The starting design was a 66-residue minibinder that laid two helices across the β-strands and neighbouring loops of its target, a bacterial VOC family protein. Every structure and binding outcome described here was predicted, and none was measured.

Target sequence: MFAHVSIGVKDIRRSVAFYDGVMERLGYERLFGDVEEKFMAYGPEDSFFIINEPLDTTKDVLACNGSHLCIKAQTKEQVDGFYAEALRLGAKDSGAPGIREHYSDDYYAAFIFDPDGHKIEVLARV

Starting binder sequence: RRLTRAEAKAAISEVARQLRQGNAVRLTMRTNGGERTLDISSDMSLVDAIVRAHDFLRAVRREQAQ

At the centre, binder Ile12 from helix 1 and Ile50 from helix 2 rested on the target's Phe32 and Phe39. Around them, binder Arg17 and Arg20 formed salt bridges with target Glu37, and binder Arg58 paired with target Glu45. Each round mutated the parent sequence, meaning the best design up to that point, and was judged against it.

## Round 1: A16Q

Given A16Q, the model expected greatly diminished binding. Binder Ala16, in helix 1, had sat against target Glu37 and Phe39, and with glutamine there the binder could not be placed reliably. The likely reason was that the helix lay too close to the target to admit a longer side chain. Alanine stayed.

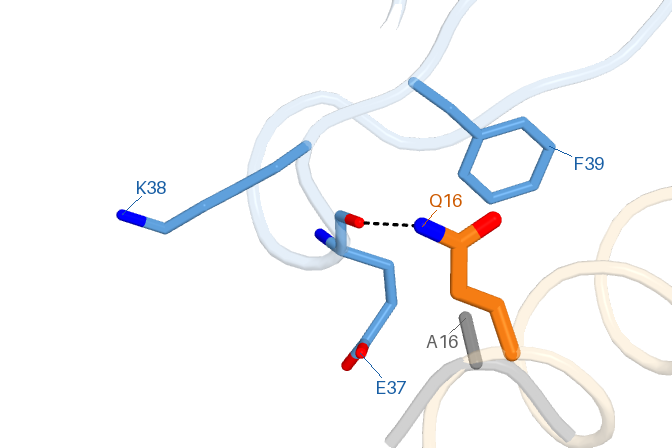
A16Q, with the old side chain in gray, the new one in orange, and target Glu37, Lys38 and Phe39 in blue. Each close-up shows one of several predicted models, with close polar atoms joined by dashes; the discussion ignores those that don't recur across predictions.

## Round 2: A16R, V47F and H54R

In the presence of A16R, V47F and H54R, predicted binding appeared much diminished. Alongside the small Ala16, the binder gave up two helix 2 residues: Val47, which had touched target Ser6 and Asn52, and His54, which had lain against target Leu31 and Phe32 while hydrogen-bonding to Glu45. No trustworthy complex emerged to show which change did the damage, and all three were dropped.

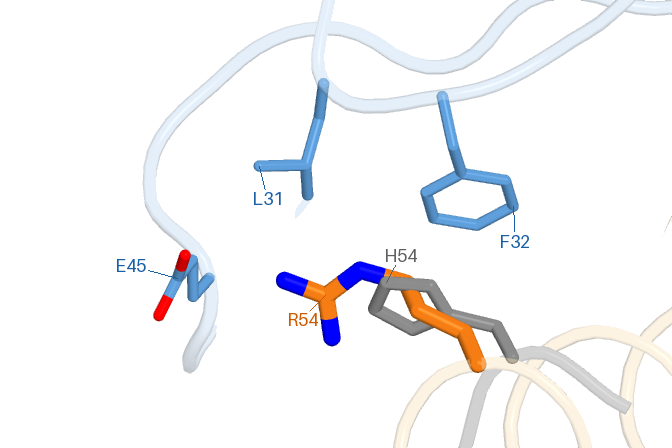
H54R beside target Leu31, Phe32 and Glu45.

## Round 3: T31S and I50F

When T31S and I50F were introduced, the modelled complex was weaker. Binder position 31, in a loop, made no lasting contact as either residue. At binder position 50, phenylalanine kept target Phe39 but lost Phe32, and nearby binder Val47 left target Asn52. The ring may have fitted less well than a branched aliphatic group, though the loop mutation was not tested separately. Neither was kept.

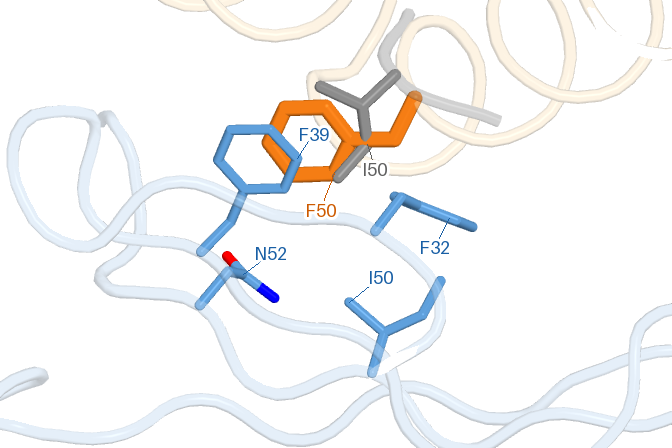
I50F among target Phe32, Phe39, Ile50 and Asn52.

## Round 4: I50M and H54V

Given I50M and H54V, expected binding fell sharply. Binder Met50 touched target Phe39 but not Phe32. Binder Val54 still reached target Phe32, but lacked the histidine's contact with Leu31 and its hydrogen bond to Glu45. Both mutations thinned the coverage of the hydrophobic patch, which plausibly explained the loss, and the parent sequence stood.

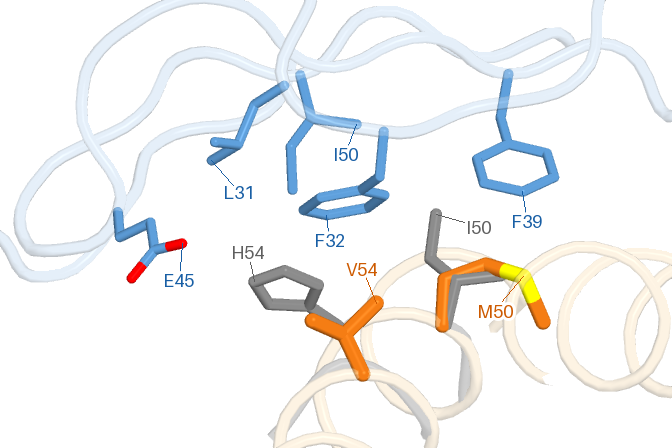
H54V and I50M with target Leu31, Phe32, Phe39 and Glu45.

## Round 5: V47L

With V47L present, binding appeared diminished in the prediction. The leucine still met target Ser6 but traded Asn52 for the target's Ile50. Elsewhere, binder Arg5 gained a salt bridge to target Glu45, and binder His54 moved its hydrogen bond to that residue's backbone. These exchanges did not clearly explain the decline. Valine was retained.

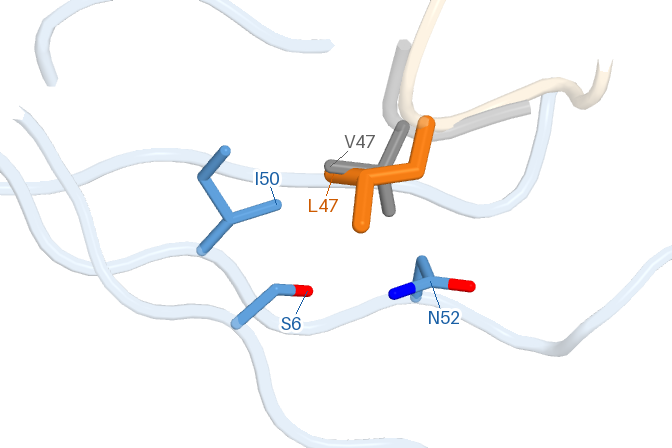
V47L near target Ser6, Ile50 and Asn52.

## Round 6: S13V

When S13V was introduced, the predicted complex was tighter. Binder Ser13, in helix 1, had touched and hydrogen-bonded to target Asp34, and valine kept the contact without the bond. Binder Arg5 gained a salt bridge to target Glu45, while binder His54 settled against that glutamate and shifted its hydrogen bond to the backbone. Binder Ala16 lost touch with target Glu37.

A surface hydrogen bond competes with water and often earns little, so valine's larger nonpolar surface may have been worth more. S13V entered the parent sequence.

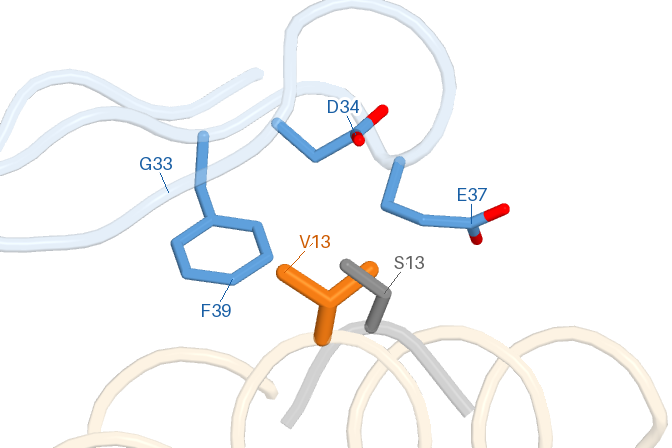
S13V alongside target Gly33, Asp34, Glu37 and Phe39.

## Round 7: R17H, L19F and R58Q

Given R17H, L19F and R58Q, the model expected diminished binding. Binder His17 stayed against target Glu37 and hydrogen-bonded to it, and binder Phe19 leaned on target Leu55, which the leucine had only grazed. Binder Gln58 hydrogen-bonded to target Glu45 but lost the arginine's packing against Glu45 and Asp46. Removing two positive charges opposite an acidic surface may have outweighed the gains. The set was discarded.

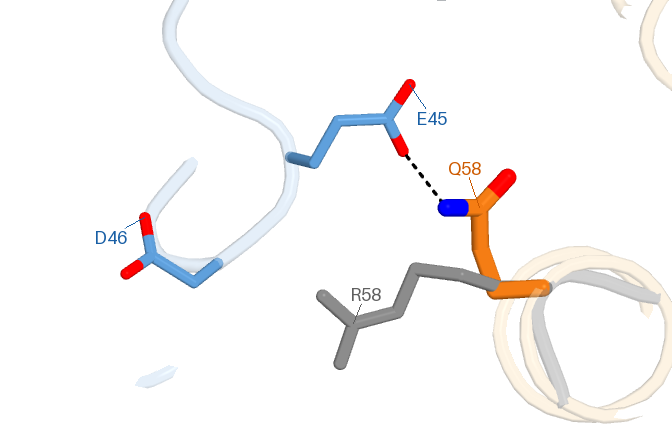
R58Q opposite target Glu45 and Asp46.

## Round 8: H54F

In the presence of H54F, computed binding appeared essentially unaffected. Phenylalanine covered the same target residues as histidine, namely Leu31, Phe32, Glu45 and Phe48. It could not hydrogen-bond to the Glu45 backbone, but binder Arg58 took up that role. This suggested that the flat ring mattered more than its polarity. With no clear gain, the parent sequence kept histidine.

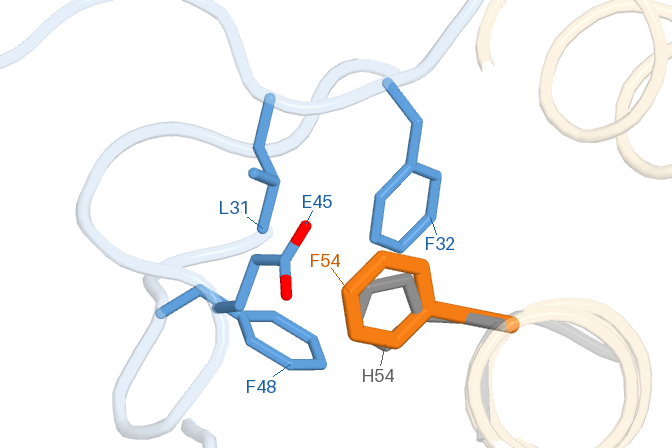
H54F surrounded by target Leu31, Phe32, Glu45 and Phe48.

## Round 9: I50W

When I50W was introduced, the complex was predicted to be weaker. Tryptophan kept target Phe39 and reached the target's Ile50 and Asn52, but it abandoned Phe32, as phenylalanine and methionine had. Binder Arg20 also came away from target Leu55. The extra reach apparently did not make up for leaving Phe32, and the mutation was rejected.

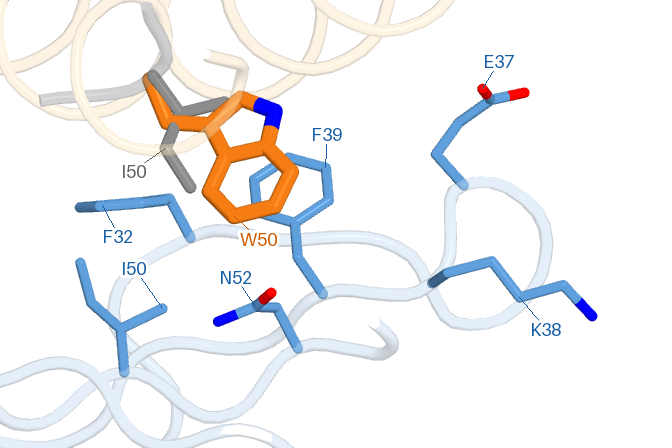
I50W with target Phe32, Phe39, Ile50 and Asn52.

## Round 10: I12V and L46M

Given I12V and L46M, expected binding declined. Binder Val12 still touched target Phe32 and Phe39, and binder Met46 still touched target Leu55. Smaller rearrangements occurred elsewhere, mostly around target Glu45 and Asp46, but the contacts offered no clear cause. Neither mutation went forward.

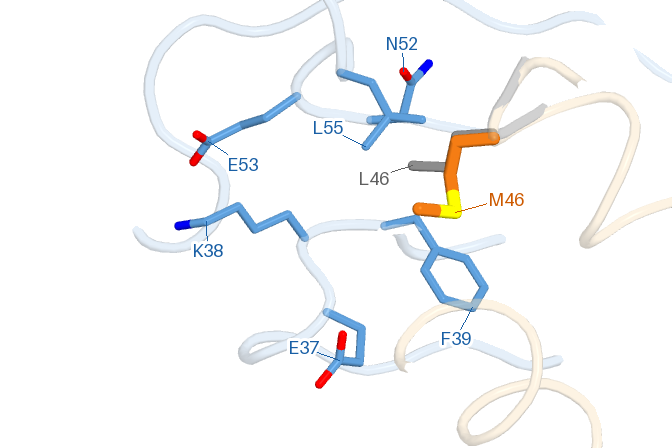
L46M near target Lys38, Phe39, Asn52 and Leu55.

## Round 11: V13Y, I50R and H54Y

With V13Y, I50R and H54Y present, predicted binding appeared severely diminished. The binder found no dependable position, so there were no new contacts to inspect. Placing a charge where binder Ile50 had met target Phe32 and Phe39 was a plausible cause, although tyrosines beside target Asp34 and at the old histidine site could also have contributed. The parent sequence was unchanged.

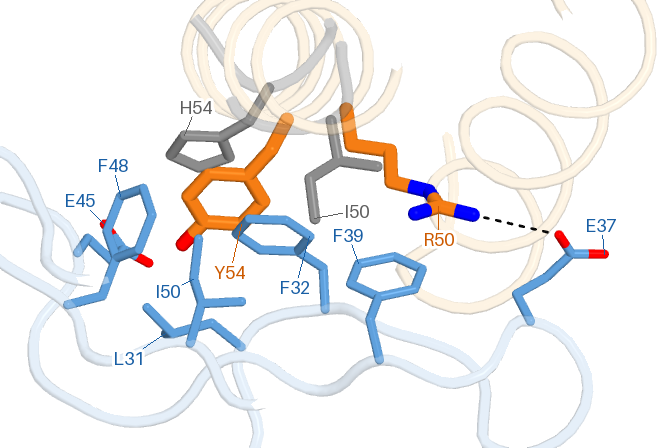
H54Y and I50R with target Leu31, Phe32, Phe39, Glu45 and Phe48.

## Round 12: V13H, I50L and R58H

When V13H, I50L and R58H were introduced, the computed complex was far weaker. The original residues had touched, respectively, target Asp34, the Phe32 and Phe39 pair, and the acidic loop at Glu45 and Asp46. With all three sites altered, the binder's placement was too uncertain to apportion blame, and the set was dropped.

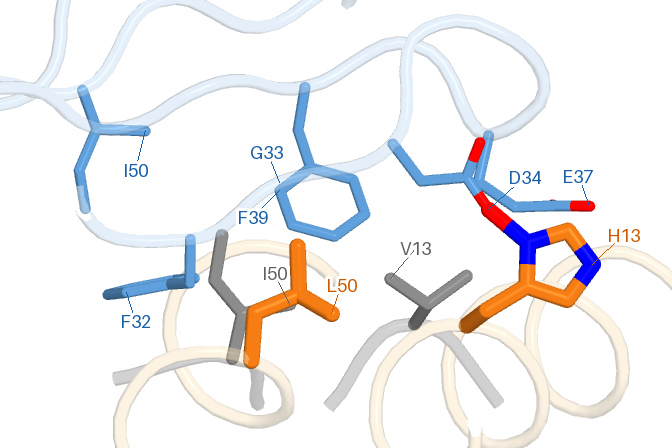
V13H and I50L with target Phe32, Asp34, Glu37 and Phe39.

## Round 13: K9N, I50V and H54F

Given K9N, I50V and H54F, the model expected improved binding. Binder Lys9, in helix 1, had hydrogen-bonded to the backbone of target Leu31, whereas asparagine bonded to the backbone of Gly33 and lay against Phe32. Binder Val50 held both target Phe32 and Phe39, and binder Phe54 preserved the histidine's packing. Binder Ala16 regained target Glu37, binder Leu46 reached target Phe39, and binder Arg58 hydrogen-bonded to the target's Glu45 backbone.

The shorter side chains may have let the helices seat more closely. H54F alone had been neutral, which pointed to K9N, I50V or the combination without separating them. All three joined the parent sequence.

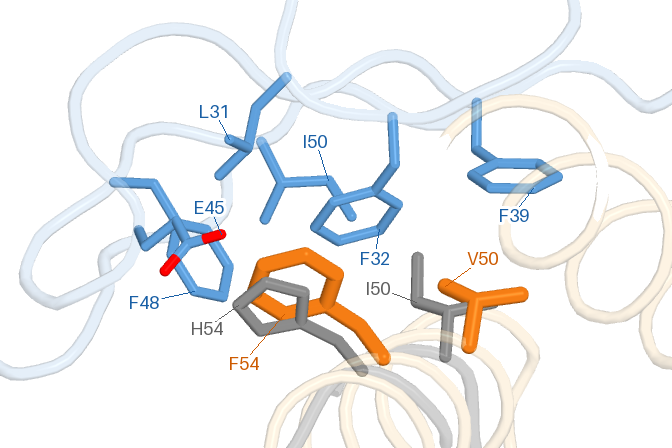
H54F and I50V against target Leu31, Phe32, Phe39, Glu45 and Phe48.

## Round 14: A16F and V50I

In the presence of A16F and V50I, modelled binding appeared greatly diminished. Both positions kept their target partners, Glu37 and Phe39 for the first and Phe32 and Phe39 for the second. However, binder Leu19, Leu46 and Val47 lost target Leu55, Phe39 and Asn52, respectively. Added bulk seemed to have propped the binder away from the surface, consistent with the A16Q result, though neither mutation was isolated here. Both were rejected.

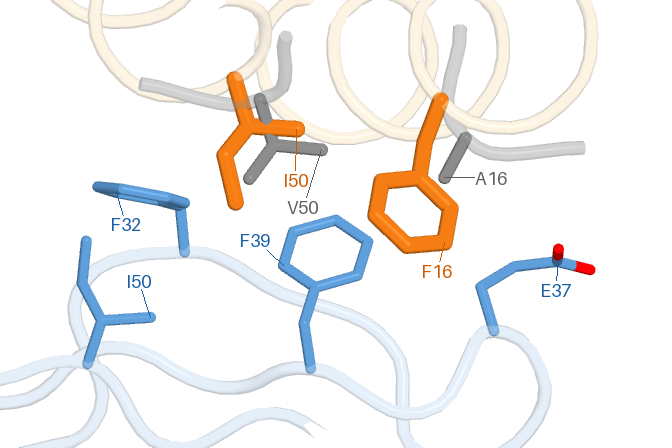
V50I and A16F beside target Phe32, Glu37, Phe39 and Ile50.

## Round 15: L46Q and F54W

When L46Q and F54W were introduced, the predicted complex was weaker. Binder Gln46 kept target Leu55 but lost Phe39, while binder Trp54 reached nothing beyond the phenylalanine's partners. The salt bridge from binder Arg58 to target Asp46 was among the contacts lost elsewhere. Polarity at the hydrophobic edge, an oversized ring or both could have been responsible, and the parent sequence stood.

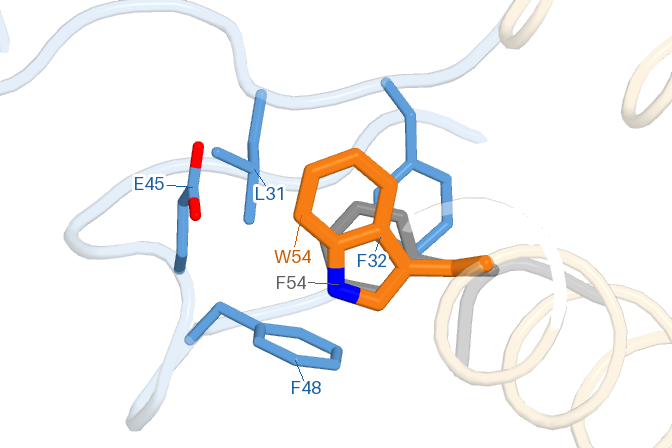
F54W among target Leu31, Phe32, Glu45 and Phe48.

## Round 16: R1G and D55R

Given R1G and D55R, expected binding improved. The binder's first residue had no persistent contact before or after. Binder Asp55, in helix 2, had none either, but arginine there reached out and hydrogen-bonded to target His4. Binder Val47 meanwhile shifted from target Ser6 and Asn52 to the target's Ile50.

The new bond and the removal of a negative charge near an acidic target made D55R the easier mutation to rationalize, but its effect was not separated from that of R1G. Both were carried forward.

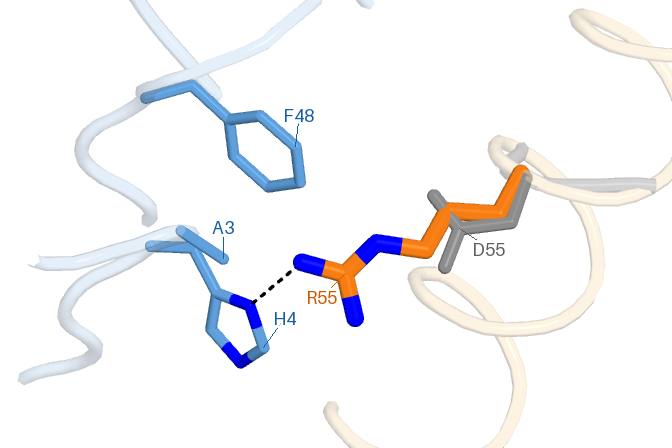
D55R near target Ala3, His4 and Phe48.

## Round 17: V13N

With V13N present, binding appeared diminished in the model. Asparagine still touched target Asp34, but one helical turn away, binder Asn9 lost both its contact with target Phe32 and its hydrogen bond to the Gly33 backbone. As in the comparison with serine, this position seemed to prefer valine to a small polar residue. Valine stayed.

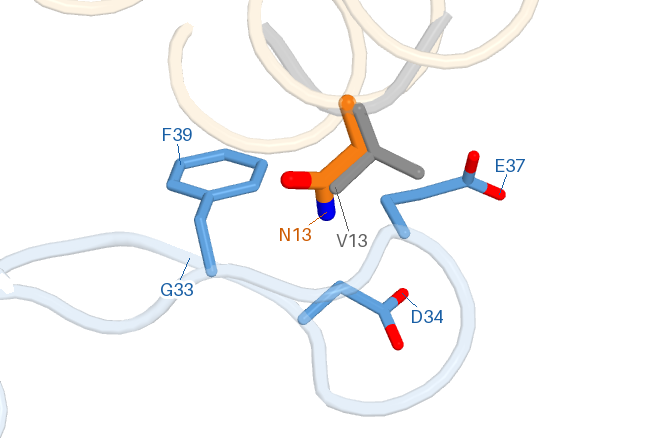
V13N alongside target Gly33, Asp34, Glu37 and Phe39.

## Round 18: R17F, V50L and F54L

When R17F, V50L and F54L were introduced, the modelled complex was much weaker. Binder Phe17 touched target Glu37 but could not form the arginine's salt bridge, and binder Arg20 lost its own bridge to that glutamate. Binder Leu50 let go of target Phe32, and binder Leu54 of target Leu31 and Glu45. Charge pairing and central packing had probably both suffered, and none of the mutations was kept.

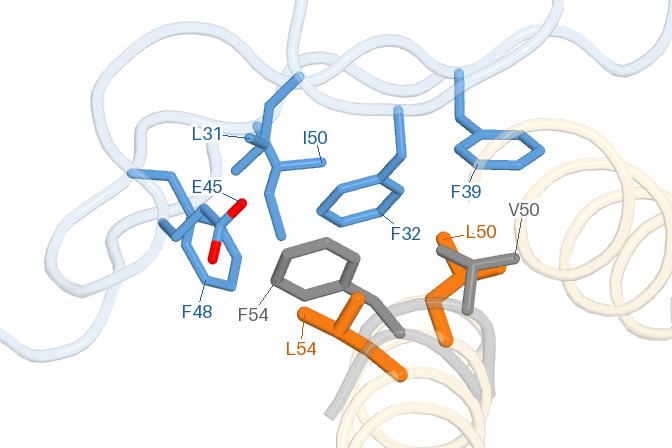
F54L and V50L with target Leu31, Phe32, Phe39, Glu45 and Phe48.

## Round 19: F54L

Given F54L alone, the model expected greatly diminished binding. Leucine again held target Phe32 and Phe48 while missing Leu31 and Glu45. Binder Asn9 slipped off target Phe32, and binder Arg58 and Arg62 lost salt bridges to target Asp46 and Glu45, respectively. Hydrophobicity alone was apparently insufficient, and a flat ring seemed necessary to span this site. Phenylalanine was retained.

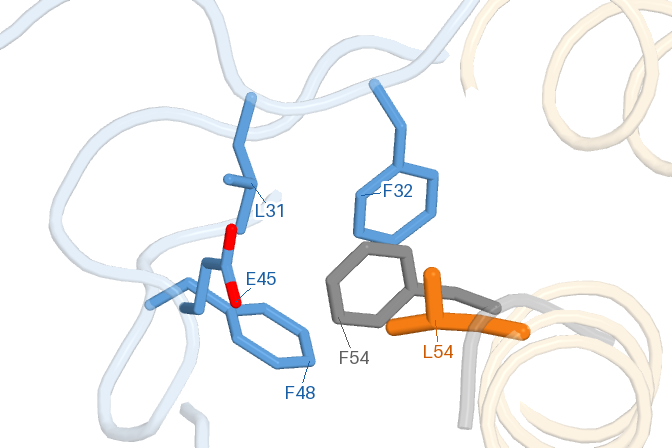
F54L beside target Leu31, Phe32, Glu45 and Phe48.

## The resulting design

The best design was the one from round 16, carrying R1G, K9N, S13V, I50V, H54F and D55R. It was predicted to bind far better than the starting design, and its interface was modelled with confidence.

Final binder sequence: GRLTRAEANAAIVEVARQLRQGNAVRLTMRTNGGERTLDISSDMSLVDAVVRAFRFLRAVRREQAQ

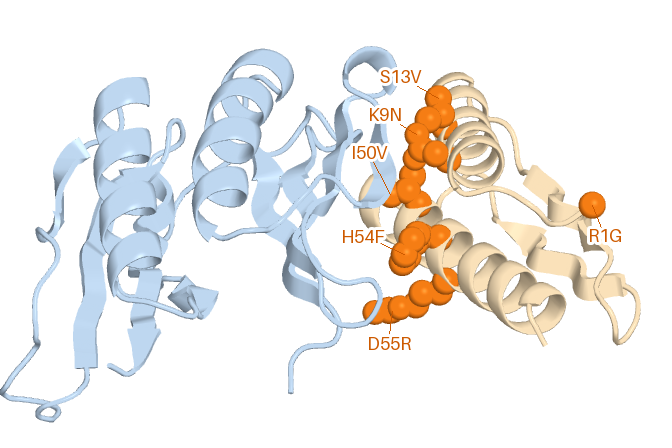
The whole final complex, with the target in pale blue, the binder in pale orange and the side chains that differ from the start as orange spheres.

## What this target wanted from a binder

The predictions favored compact hydrophobic side chains over target Phe32 and Phe39, supplied by binder Ile12 and Val50, with Leu46 at the edge. At binder position 50, the β-branched valine and isoleucine touched both rings, whereas leucine, methionine, phenylalanine and tryptophan lost target Phe32. Binder position 54 did best with a modest aromatic ring, phenylalanine or histidine, spanning target Leu31, Phe32, Glu45 and Phe48. Alanine was favored at binder position 16, and valine at 13 and 47.

Around that centre, the favored designs presented arginines to the target's acids: binder Arg17 and Arg20 to target Glu37, and binder Arg5, Arg58, Arg61 and Arg62 to the target loop bearing Glu45 and Asp46. Hydrogen bonds from binder Asn9 to the target's Gly33 backbone and from binder Arg55 to target His4 accompanied predicted gains, though neither mutation was tested alone.

The clearest things to avoid in the binder were a larger residue at 16, tryptophan at 50, leucine at 47 or 54, and a small polar residue at 13. Designs that put a charge at 50 or removed the arginine at 17 or 58 also fared worse in the predictions, always in company with other mutations.